# Interface edits in a minibinder against a YciI family protein

The target was a YciI family protein from Planomicrobium okeanokoites.

Target sequence: MKYLCLGYYNKEKMDALPTEEVEGIMLECQTHIKNLYSSSNVLMDVGISQEVHRLKRVNGEIQTESGMPNQLEKVIGSAFILEAENMDKAIQIASLHPTVQVKRGEQLGWEIEIFAIDSFDLKE

Starting minibinder sequence: SRVRRSNSPMASGFMFNPMVYLIRQLLEEHRARAAGAGDTSEAAEEAAIARMRERLAKFFEPDEGELFDEIVDIVRAEP

Predicted starting complex, target first:
């Protein structure tokens, strides 16, 4: 079964970090990413830009809004797809991700949401 | 050309965005110093980018030189 994992962070707290701290955090993340990839359970991984475009229908018209995320507390920064037997296994695999392994992430609003993928269709 | 099939940590989307942020700050820091020193030449900026490549090499596999260049291009294209 496939699982969609969305990684979030707090933008204000991340933006406030000194460059040297970001570099140190990235070194810690590198080890955990390597461990995760060696399991071969990651099918797809994407990085997500901060600029967002929102479309919604308002009073019979399609409105487009662009710019920074509406909430700075929970900004999506990454997404990945896991292959796992069940949700319990998907949680175990996702627990290897630096988002939850790197201690500093606690103060930076790092978290993962995991969704079971009920339908997966690749278009030609 | 952004599709990558590698076990490299830098190929992870999770690592890509922080690297963009890091290179942006380092480039901004260089440009501020260059303006103060009166040396805003293209050659001076390319030398700074080369030093960034050396400093940040620990995050890239040996065959990921194009990935570093891609990130630099993204940062330099910003307004």
């Amino acid at each position: 079964m496939k699982y969609l994992c969305l990684g979030y962070y707090n933008k204000e707290k991340m933006d406030a970090l000194p460059t040297e701290e970001v570099e140190g955090i990235m070194l810690e993340c590198q080890t955990h990413i390597k461990n995760l990839y060696s399991s071969s359970n990651v099918l797809m991984d994407v990085g997500i830009s901060q600029e967002v475009h929102r479309l919604k229908r308002v009073n019979g018209e399609i409105q487009t809004e662009s710019g920074m995320p509406n909430q700075l507390e929970k900004v999506i920064g990454s997404a990945f797809i896991l292959e796992a037997e069940n949700m319990d296994k998907a949680i175990q695999i996702a627990s290897l991700h630096p988002t939850v392994q790197v201690k500093r992430g606690e103060q930076l609003g790092w978290e993962i949401e995991i969704f079971a993928i009920d339908s997966f269709d690749l278009k030609e | 050309s952004r599709v990558r099939r590698s076990n490299s940590p830098m190929a992870s989307g999770f690592m890509f965005n922080p690297m963009v942020y890091l290179i942006r700050q380092l480039l901004e820091e260089h440009r501020a110093r260059a303006a103060g020193a009166g040396d805003t030449s293209e050659a001076a900026e390319e030398a700074a980018i080369a030093r960034m490549r050396e400093r940040l090499a620990k995050f890239f596999e040996p065959d990921e030189g194009e990935l570093f260049d891609e990130i630099v291009d993204i940062v330099r294209a910003e307004p």

All structures and changes in binding described here were computed, not measured.

## Candidate 1: R55P

For binding to the target, R55P was predicted to be harmful. Arg55, in the binder's second helix, had formed a salt bridge with target Glu23, whereas proline made no steady contact. Loss of the charge pair probably contributed, and the starting design remained the current lead.

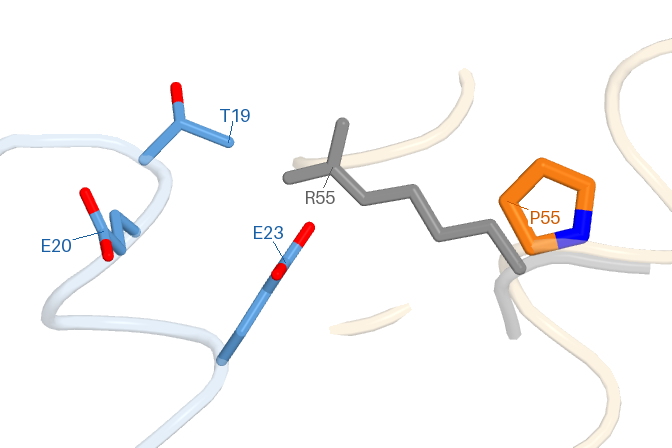
R55P near target Thr19, Glu20 and Glu23, with the old side chain in gray, the new one in orange and target residues in blue. These views use one predicted model apiece and draw its polar contacts as dashes; the text counts only contacts that most of the models share.

## Candidate 2: Y21F

With Y21F, the binder was expected to bind more tightly. Tyr21, in the first helix, had no steady target contact, but phenylalanine packed against target Asp15 and Val22. Removing the hydroxyl may have let the ring settle onto the surface. Although binder Gln25 lost its hydrogen bond to target Thr19, this candidate became the current lead.

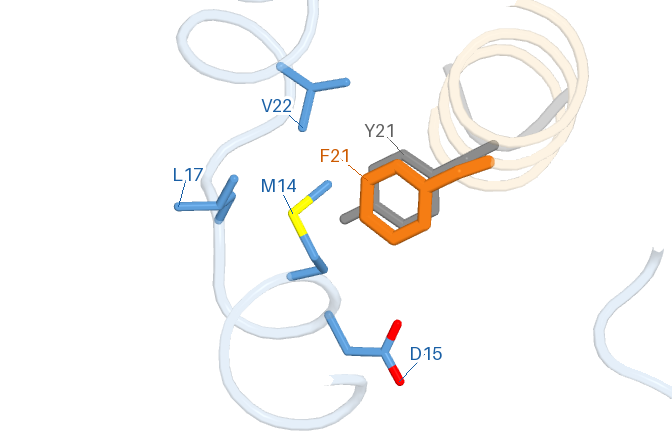
Y21F beside target Met14, Asp15, Leu17 and Val22.

## Candidate 3: G13Q

With G13Q, the model indicated much less avid binding. The backbone of Gly13, at the start of the first helix, hydrogen-bonded to Asp45 on a target strand. Glutamine kept that bond and added packing against Asp45, Val46 and Gly47, while binder Pro9 lost contact with target Ile33. The site may have had too little room for a side chain, and the edit was dropped.

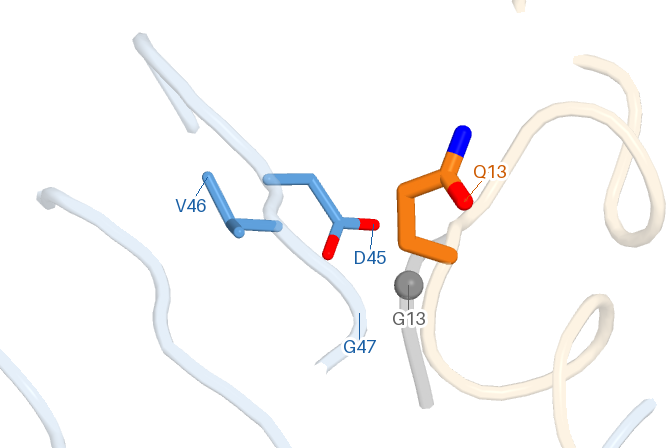
G13Q against target Asp45, Val46 and Gly47.

## Candidate 4: G13Y

All told, the G13Y variant was predicted to bind more weakly than the current lead. Tyrosine lay against target Val46 and Gly47, but the backbone bond to Asp45 disappeared, as did the bond from binder Asn17 to the backbone of target Ile48. This again suggested crowding at the strand, so Gly13 stayed.

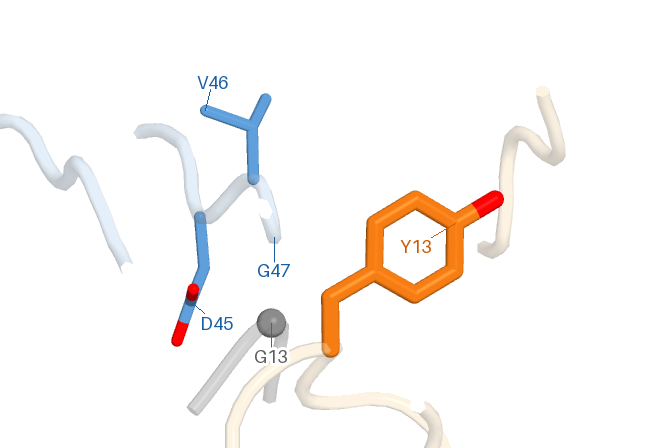
G13Y against target Asp45, Val46 and Gly47.

## Candidate 5: K58L

The prediction for K58L was essentially unchanged relative to the current lead. Lys58, in the second helix, had contacted target Glu23 and Leu27 and formed a salt bridge with Glu23. Leucine kept only the backbone hydrogen bond to target Gln30. The lysine's charge pair therefore seemed dispensable, but the edit offered no gain and was not adopted.

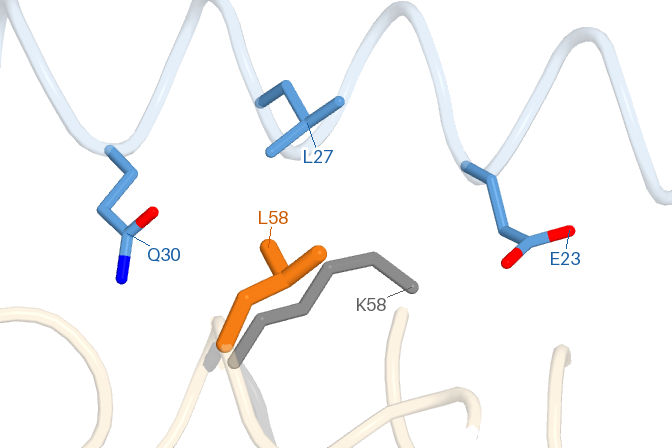
K58L near target Glu23, Leu27 and Gln30.

## Candidate 6: L22E

In the prediction, the L22E variant engaged the target far less strongly than the current lead did. Leu22, in the first helix, had rested on target Thr19, Val22 and Glu23; with glutamate, no reliable complex was obtained. A carboxylate here would probably sacrifice nonpolar packing and repel Glu23. The edit was discarded.

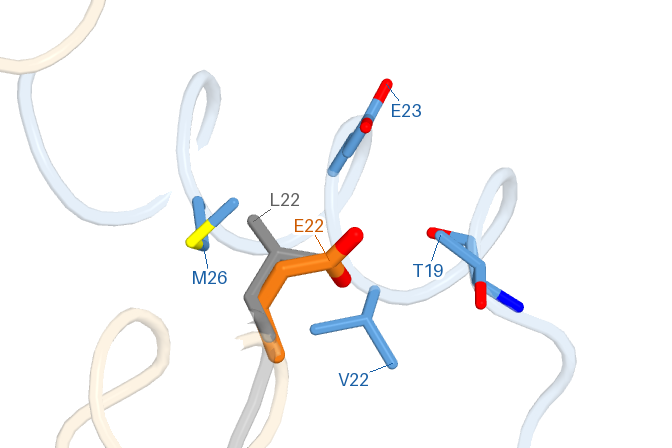
L22E near target Thr19, Val22, Glu23 and Met26.

## Candidate 7: Q25K

For predicted binding, Q25K was inconsequential. Gln25, in the first helix, had only grazed target Thr19, whereas lysine packed against it and hydrogen-bonded to the backbone of target Leu17. Binder Asn17 and Leu56 also gained contacts with target Gly47 and Glu23, respectively. These additions brought no evident benefit, and the current lead stood.

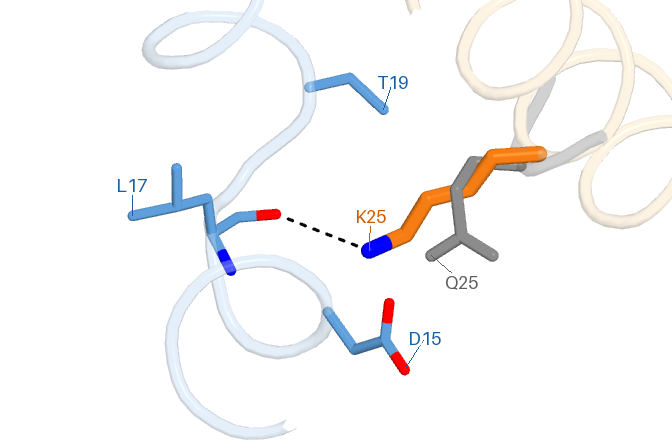
Q25K near target Asp15, Leu17 and Thr19.

## Candidate 8: F59D

With F59D, the binder was expected to bind far less tightly. Phe59, in the second helix, had covered target Glu23, Met26 and Leu27, and the aspartate variant could not be placed on the target with confidence. A short acidic side chain was presumably a poor match for two hydrophobic residues and a neighboring negative charge. Phe59 was retained.

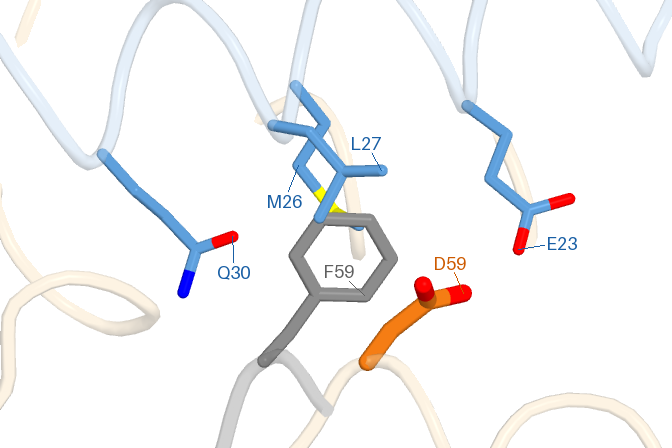
F59D near target Glu23, Met26, Leu27 and Gln30.

## Candidate 9: L56I

With L56I, the binder was predicted to bind less avidly. Both side chains at this second-helix position made only marginal contact with target Glu23. Binder Asn17 gained contact with target Gly47, but binder Phe21 and Leu26 lost theirs with target Val22 and Thr19, respectively. Isoleucine's branching near the backbone may have shifted how the binder's helices packed. The edit was dropped.

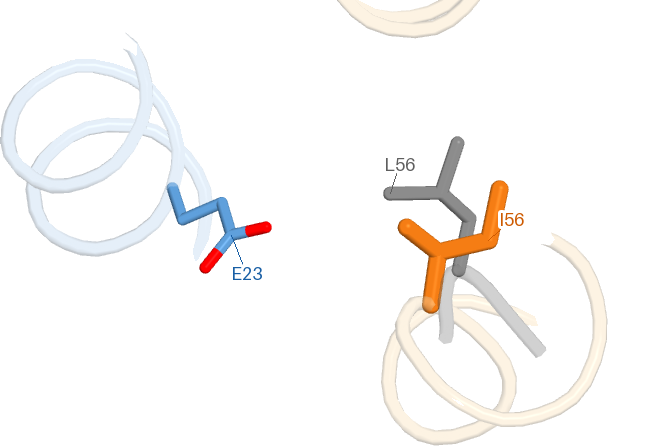
L56I near target Glu23.

## Candidate 10: R55Q

Overall, the R55Q variant was computed to bind much more weakly. Neutral glutamine could not reproduce the salt bridge from Arg55 to target Glu23, and no dependable binding pose emerged. Because glutamine suits helices, this result and R55P together pointed to a need for arginine's charge or reach, although the contacts did not explain why glutamine fared worse than proline. Arg55 stayed.

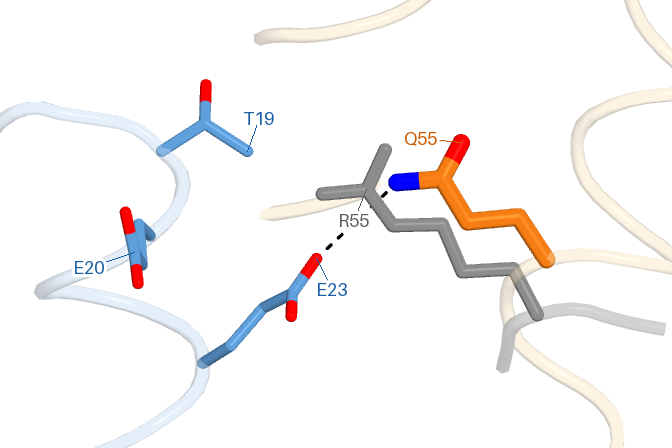
R55Q near target Thr19, Glu20 and Glu23.

## Candidate 11: P18R/Q25D/L56P

Predicted binding for P18R/Q25D/L56P was greatly weakened relative to the current lead. Pro18, in the first helix, had packed on target Met26, while Gln25 and Leu56 had lain at the margin of the interface. The variant gave no trustworthy pose. A charge against Met26 or a proline within the second helix could each have been disruptive, but the effects could not be separated. None of the edits was kept.

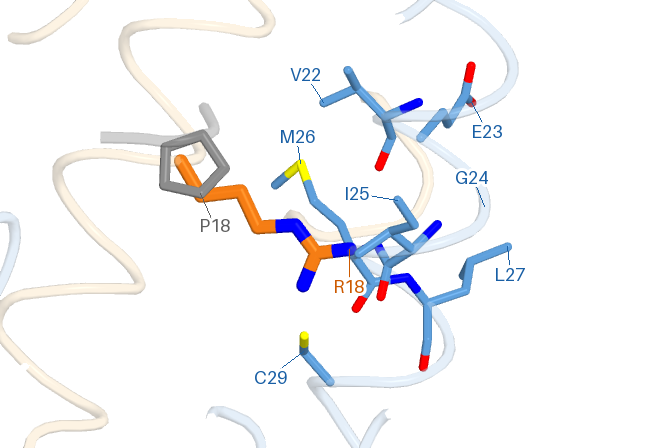
P18R, with the variant laid onto the earlier design's pose, near target Val22, Glu23, Met26 and Cys29.

## Candidate 12: G13S/M15S/F21L

The G13S/M15S/F21L variant was modelled as engaging the target far less strongly than the current lead did. Among these first-helix positions, Ser13 kept the backbone bond to target Asp45 and added hydrogen bonds to Asp45 and the Val46 backbone. Ser15 lost methionine's packing on target Met26, Cys29 and Gln30, and Leu21 touched target Met14 and Val22 instead of Asp15 and Val22. Lost hydrophobic coverage at position 15 was a plausible cause, but no edit was isolated, and all were discarded.

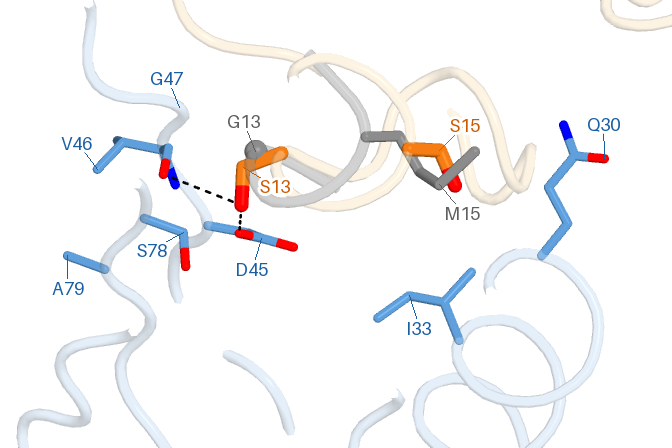
G13S and M15S near target Gln30, Ile33, Asp45, Val46 and Gly47.

## Candidate 13: L22F

For binding to the target, L22F was predicted to be detrimental. Phenylalanine kept leucine's contacts with target Thr19 and Glu23 but exchanged Val22 for Met26, and binder Asn17 gained contact with target Gly47. Losing the Val22 contact may have mattered, although the contacts gave no firm explanation. The current lead was unchanged.

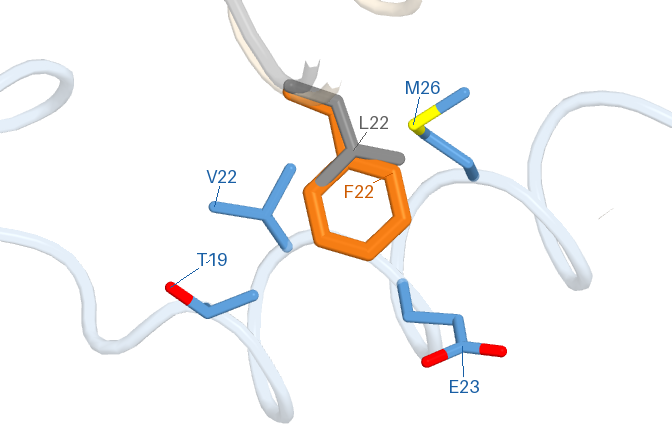
L22F against target Thr19, Val22, Glu23 and Met26.

## Candidate 14: P18L

With P18L, the binder was expected to bind much more tightly. Proline had touched only target Met26, whereas leucine also reached Cys29. Binder Met15 and Phe21 gained packing on target Ile33 and Met14, respectively, while binder Ser12 and Lys58 lost hydrogen bonds to target Asp45 and Gln30. Leucine probably filled this hydrophobic site better and may also have steadied the first helix. This candidate became the current lead.

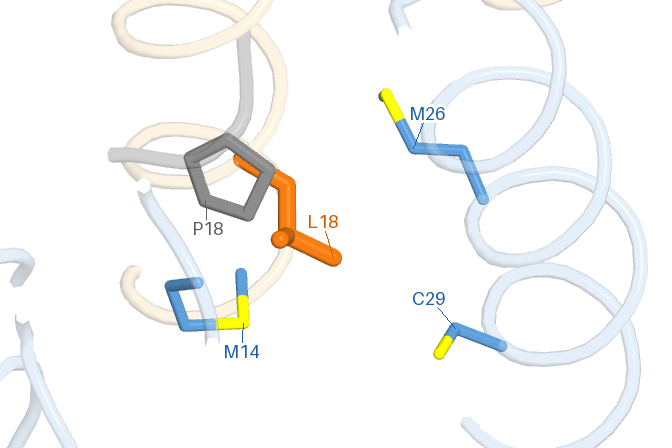
P18L against target Met14, Met26 and Cys29.

## Candidate 15: R5K/L22R/E46Q

With R5K/L22R/E46Q, the model pointed to more avid binding. Arg22 kept leucine's packing on target Val22, Glu23 and Met26, gave up Thr19, and added a salt bridge to Glu23. Binder positions 5, in a loop, and 46, in the second helix, made no steady target contact before or after. The new charge pair was a plausible contributor, but it was not tested alone. All three edits were carried forward in the current lead.

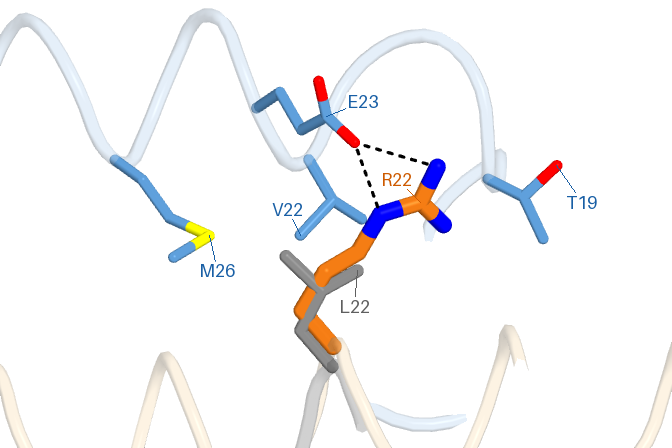
L22R against target Thr19, Val22, Glu23 and Met26.

## Candidate 16: L18Y

On balance, the L18Y variant was predicted to bind more weakly. Tyrosine kept leucine's contact with target Met26 and lost Cys29, while reaching Val22, Ile25 and Trp110 and hydrogen-bonding to the Val22 backbone. Despite these extra contacts, the large, polar-tipped ring may have fitted the hydrophobic site less well. Leu18 was retained.

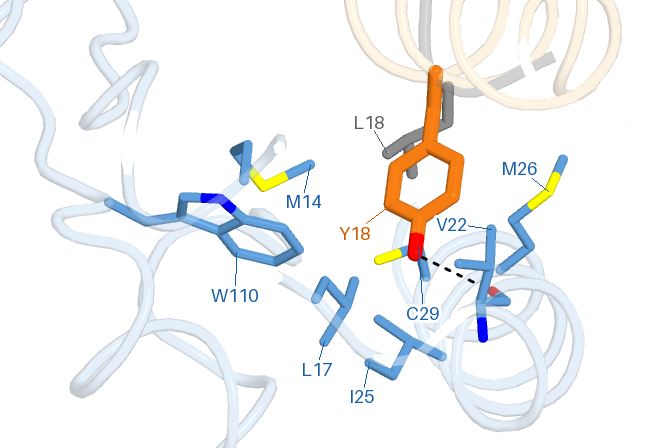
L18Y among target Val22, Ile25, Met26, Cys29 and Trp110.

## Candidate 17: N7Q

The computed outcome for N7Q was about the same as for the current lead. Both amides, in the loop before the first helix, packed on target Tyr37, and binder Arg22 gained a hydrogen bond to the backbone of target Thr19. The loop apparently accommodated the longer side chain without benefit, so Asn7 stayed.

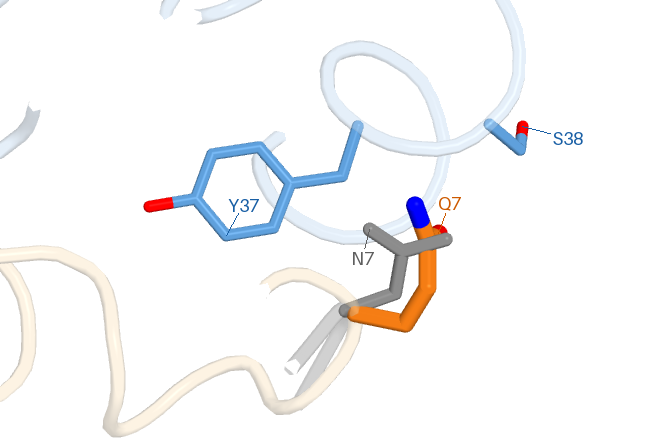
N7Q beside target Tyr37 and Ser38.

## Candidate 18: G13M/L18F/Q25L

The G13M/L18F/Q25L variant was predicted to engage the target far less strongly than the current lead did. Met13 kept the backbone bond to target Asp45 and pressed against Asp45, Val46 and Gly47, while binder Asn17 lost its bond to the target Ile48 backbone. Phe18 added target Met14, Ile25 and Trp110 to leucine's contacts, and Leu25 only brushed target Thr19, where glutamine had packed. Crowding at position 13 would be consistent with the earlier candidates, but the cause was not isolated. The edits were dropped.

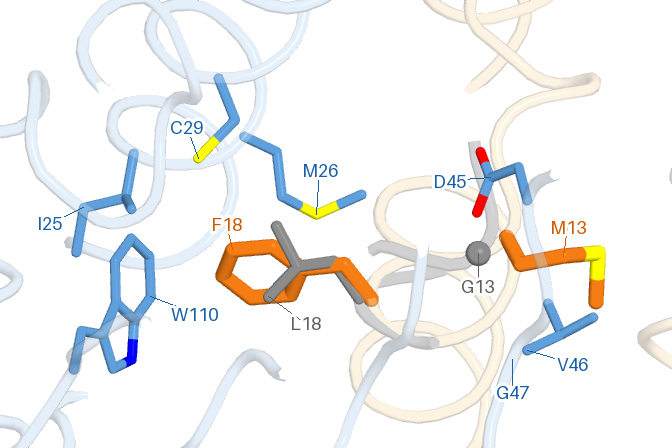
L18F and G13M near target Met26, Cys29, Asp45, Val46, Gly47 and Trp110.

## Candidate 19: A11K/R22Y/Q25V

For predicted binding, A11K/R22Y/Q25V made little difference. In the binder's loop, Lys11 skimmed target Tyr37 and Asp45 as alanine had. Tyr22 preserved the packing on target Val22, Glu23 and Met26, with a hydrogen bond to Glu23 replacing the salt bridge, and Val25 still rested on target Thr19. The largely conserved contacts may explain the result, although opposing effects could have cancelled. The current lead was kept.

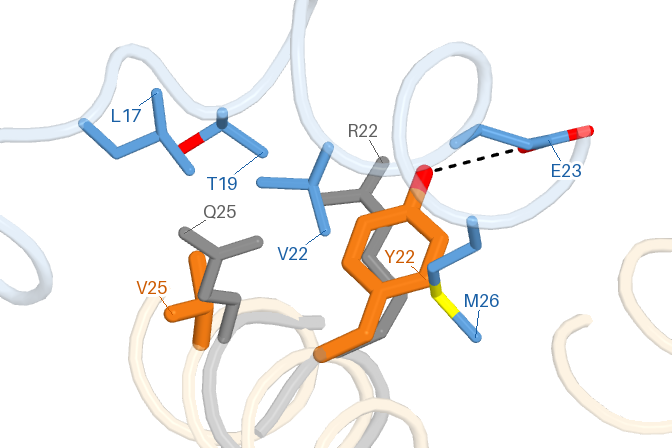
R22Y and Q25V near target Thr19, Val22, Glu23 and Met26.

## Final design and preferences of the target

Candidate 15 was the best design overall, carrying R5K/P18L/Y21F/L22R/E46Q. It was predicted to bind far more strongly than the starting design, with a confidently modelled interface.

Final sequence: SRVRKSNSPMASGFMFNLMVFRIRQLLEEHRARAAGAGDTSEAAEQAAIARMRERLAKFFEPDEGELFDEIVDIVRAEP

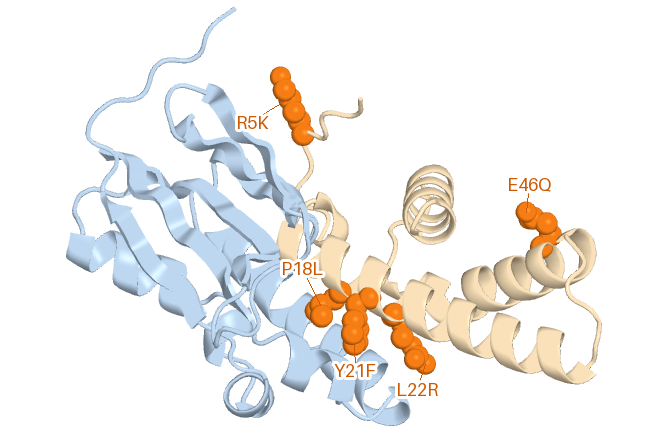
The whole final complex, with the target in pale blue, the binder in pale orange and side chains that differ from the start as orange spheres.

The predictions favored hydrophobic coverage of the target's helical surface around Val22, Met26, Leu27 and Cys29. On the binder, this meant leucine at position 18 rather than proline or tyrosine, phenylalanine at 21 rather than tyrosine, and retention of Phe59. Binder Met15 packed on the same surface but was changed only alongside other edits. Binder Phe14, against target Cys29, His97, Pro98 and Trp110, and Met19, against target Met26, were never varied.

Around target Glu23, the predictions favored keeping binder Arg55, whereas Lys58 was replaceable. Binder position 22 appeared best served by a side chain that combined packing with a polar bond to Glu23, as arginine and tyrosine did, although both were tested only in combinations. At the target strand from Asp45 to Ile48, glycine was favored at binder position 13: every candidate with a side chain there had weaker predicted binding, even when it added contacts.

Binder positions 7 and 25 tolerated some substitution without gain. The predictions argued against acidic residues at binder positions 22 and 59, isoleucine at 56, and treating extra contacts alone as evidence of a better design.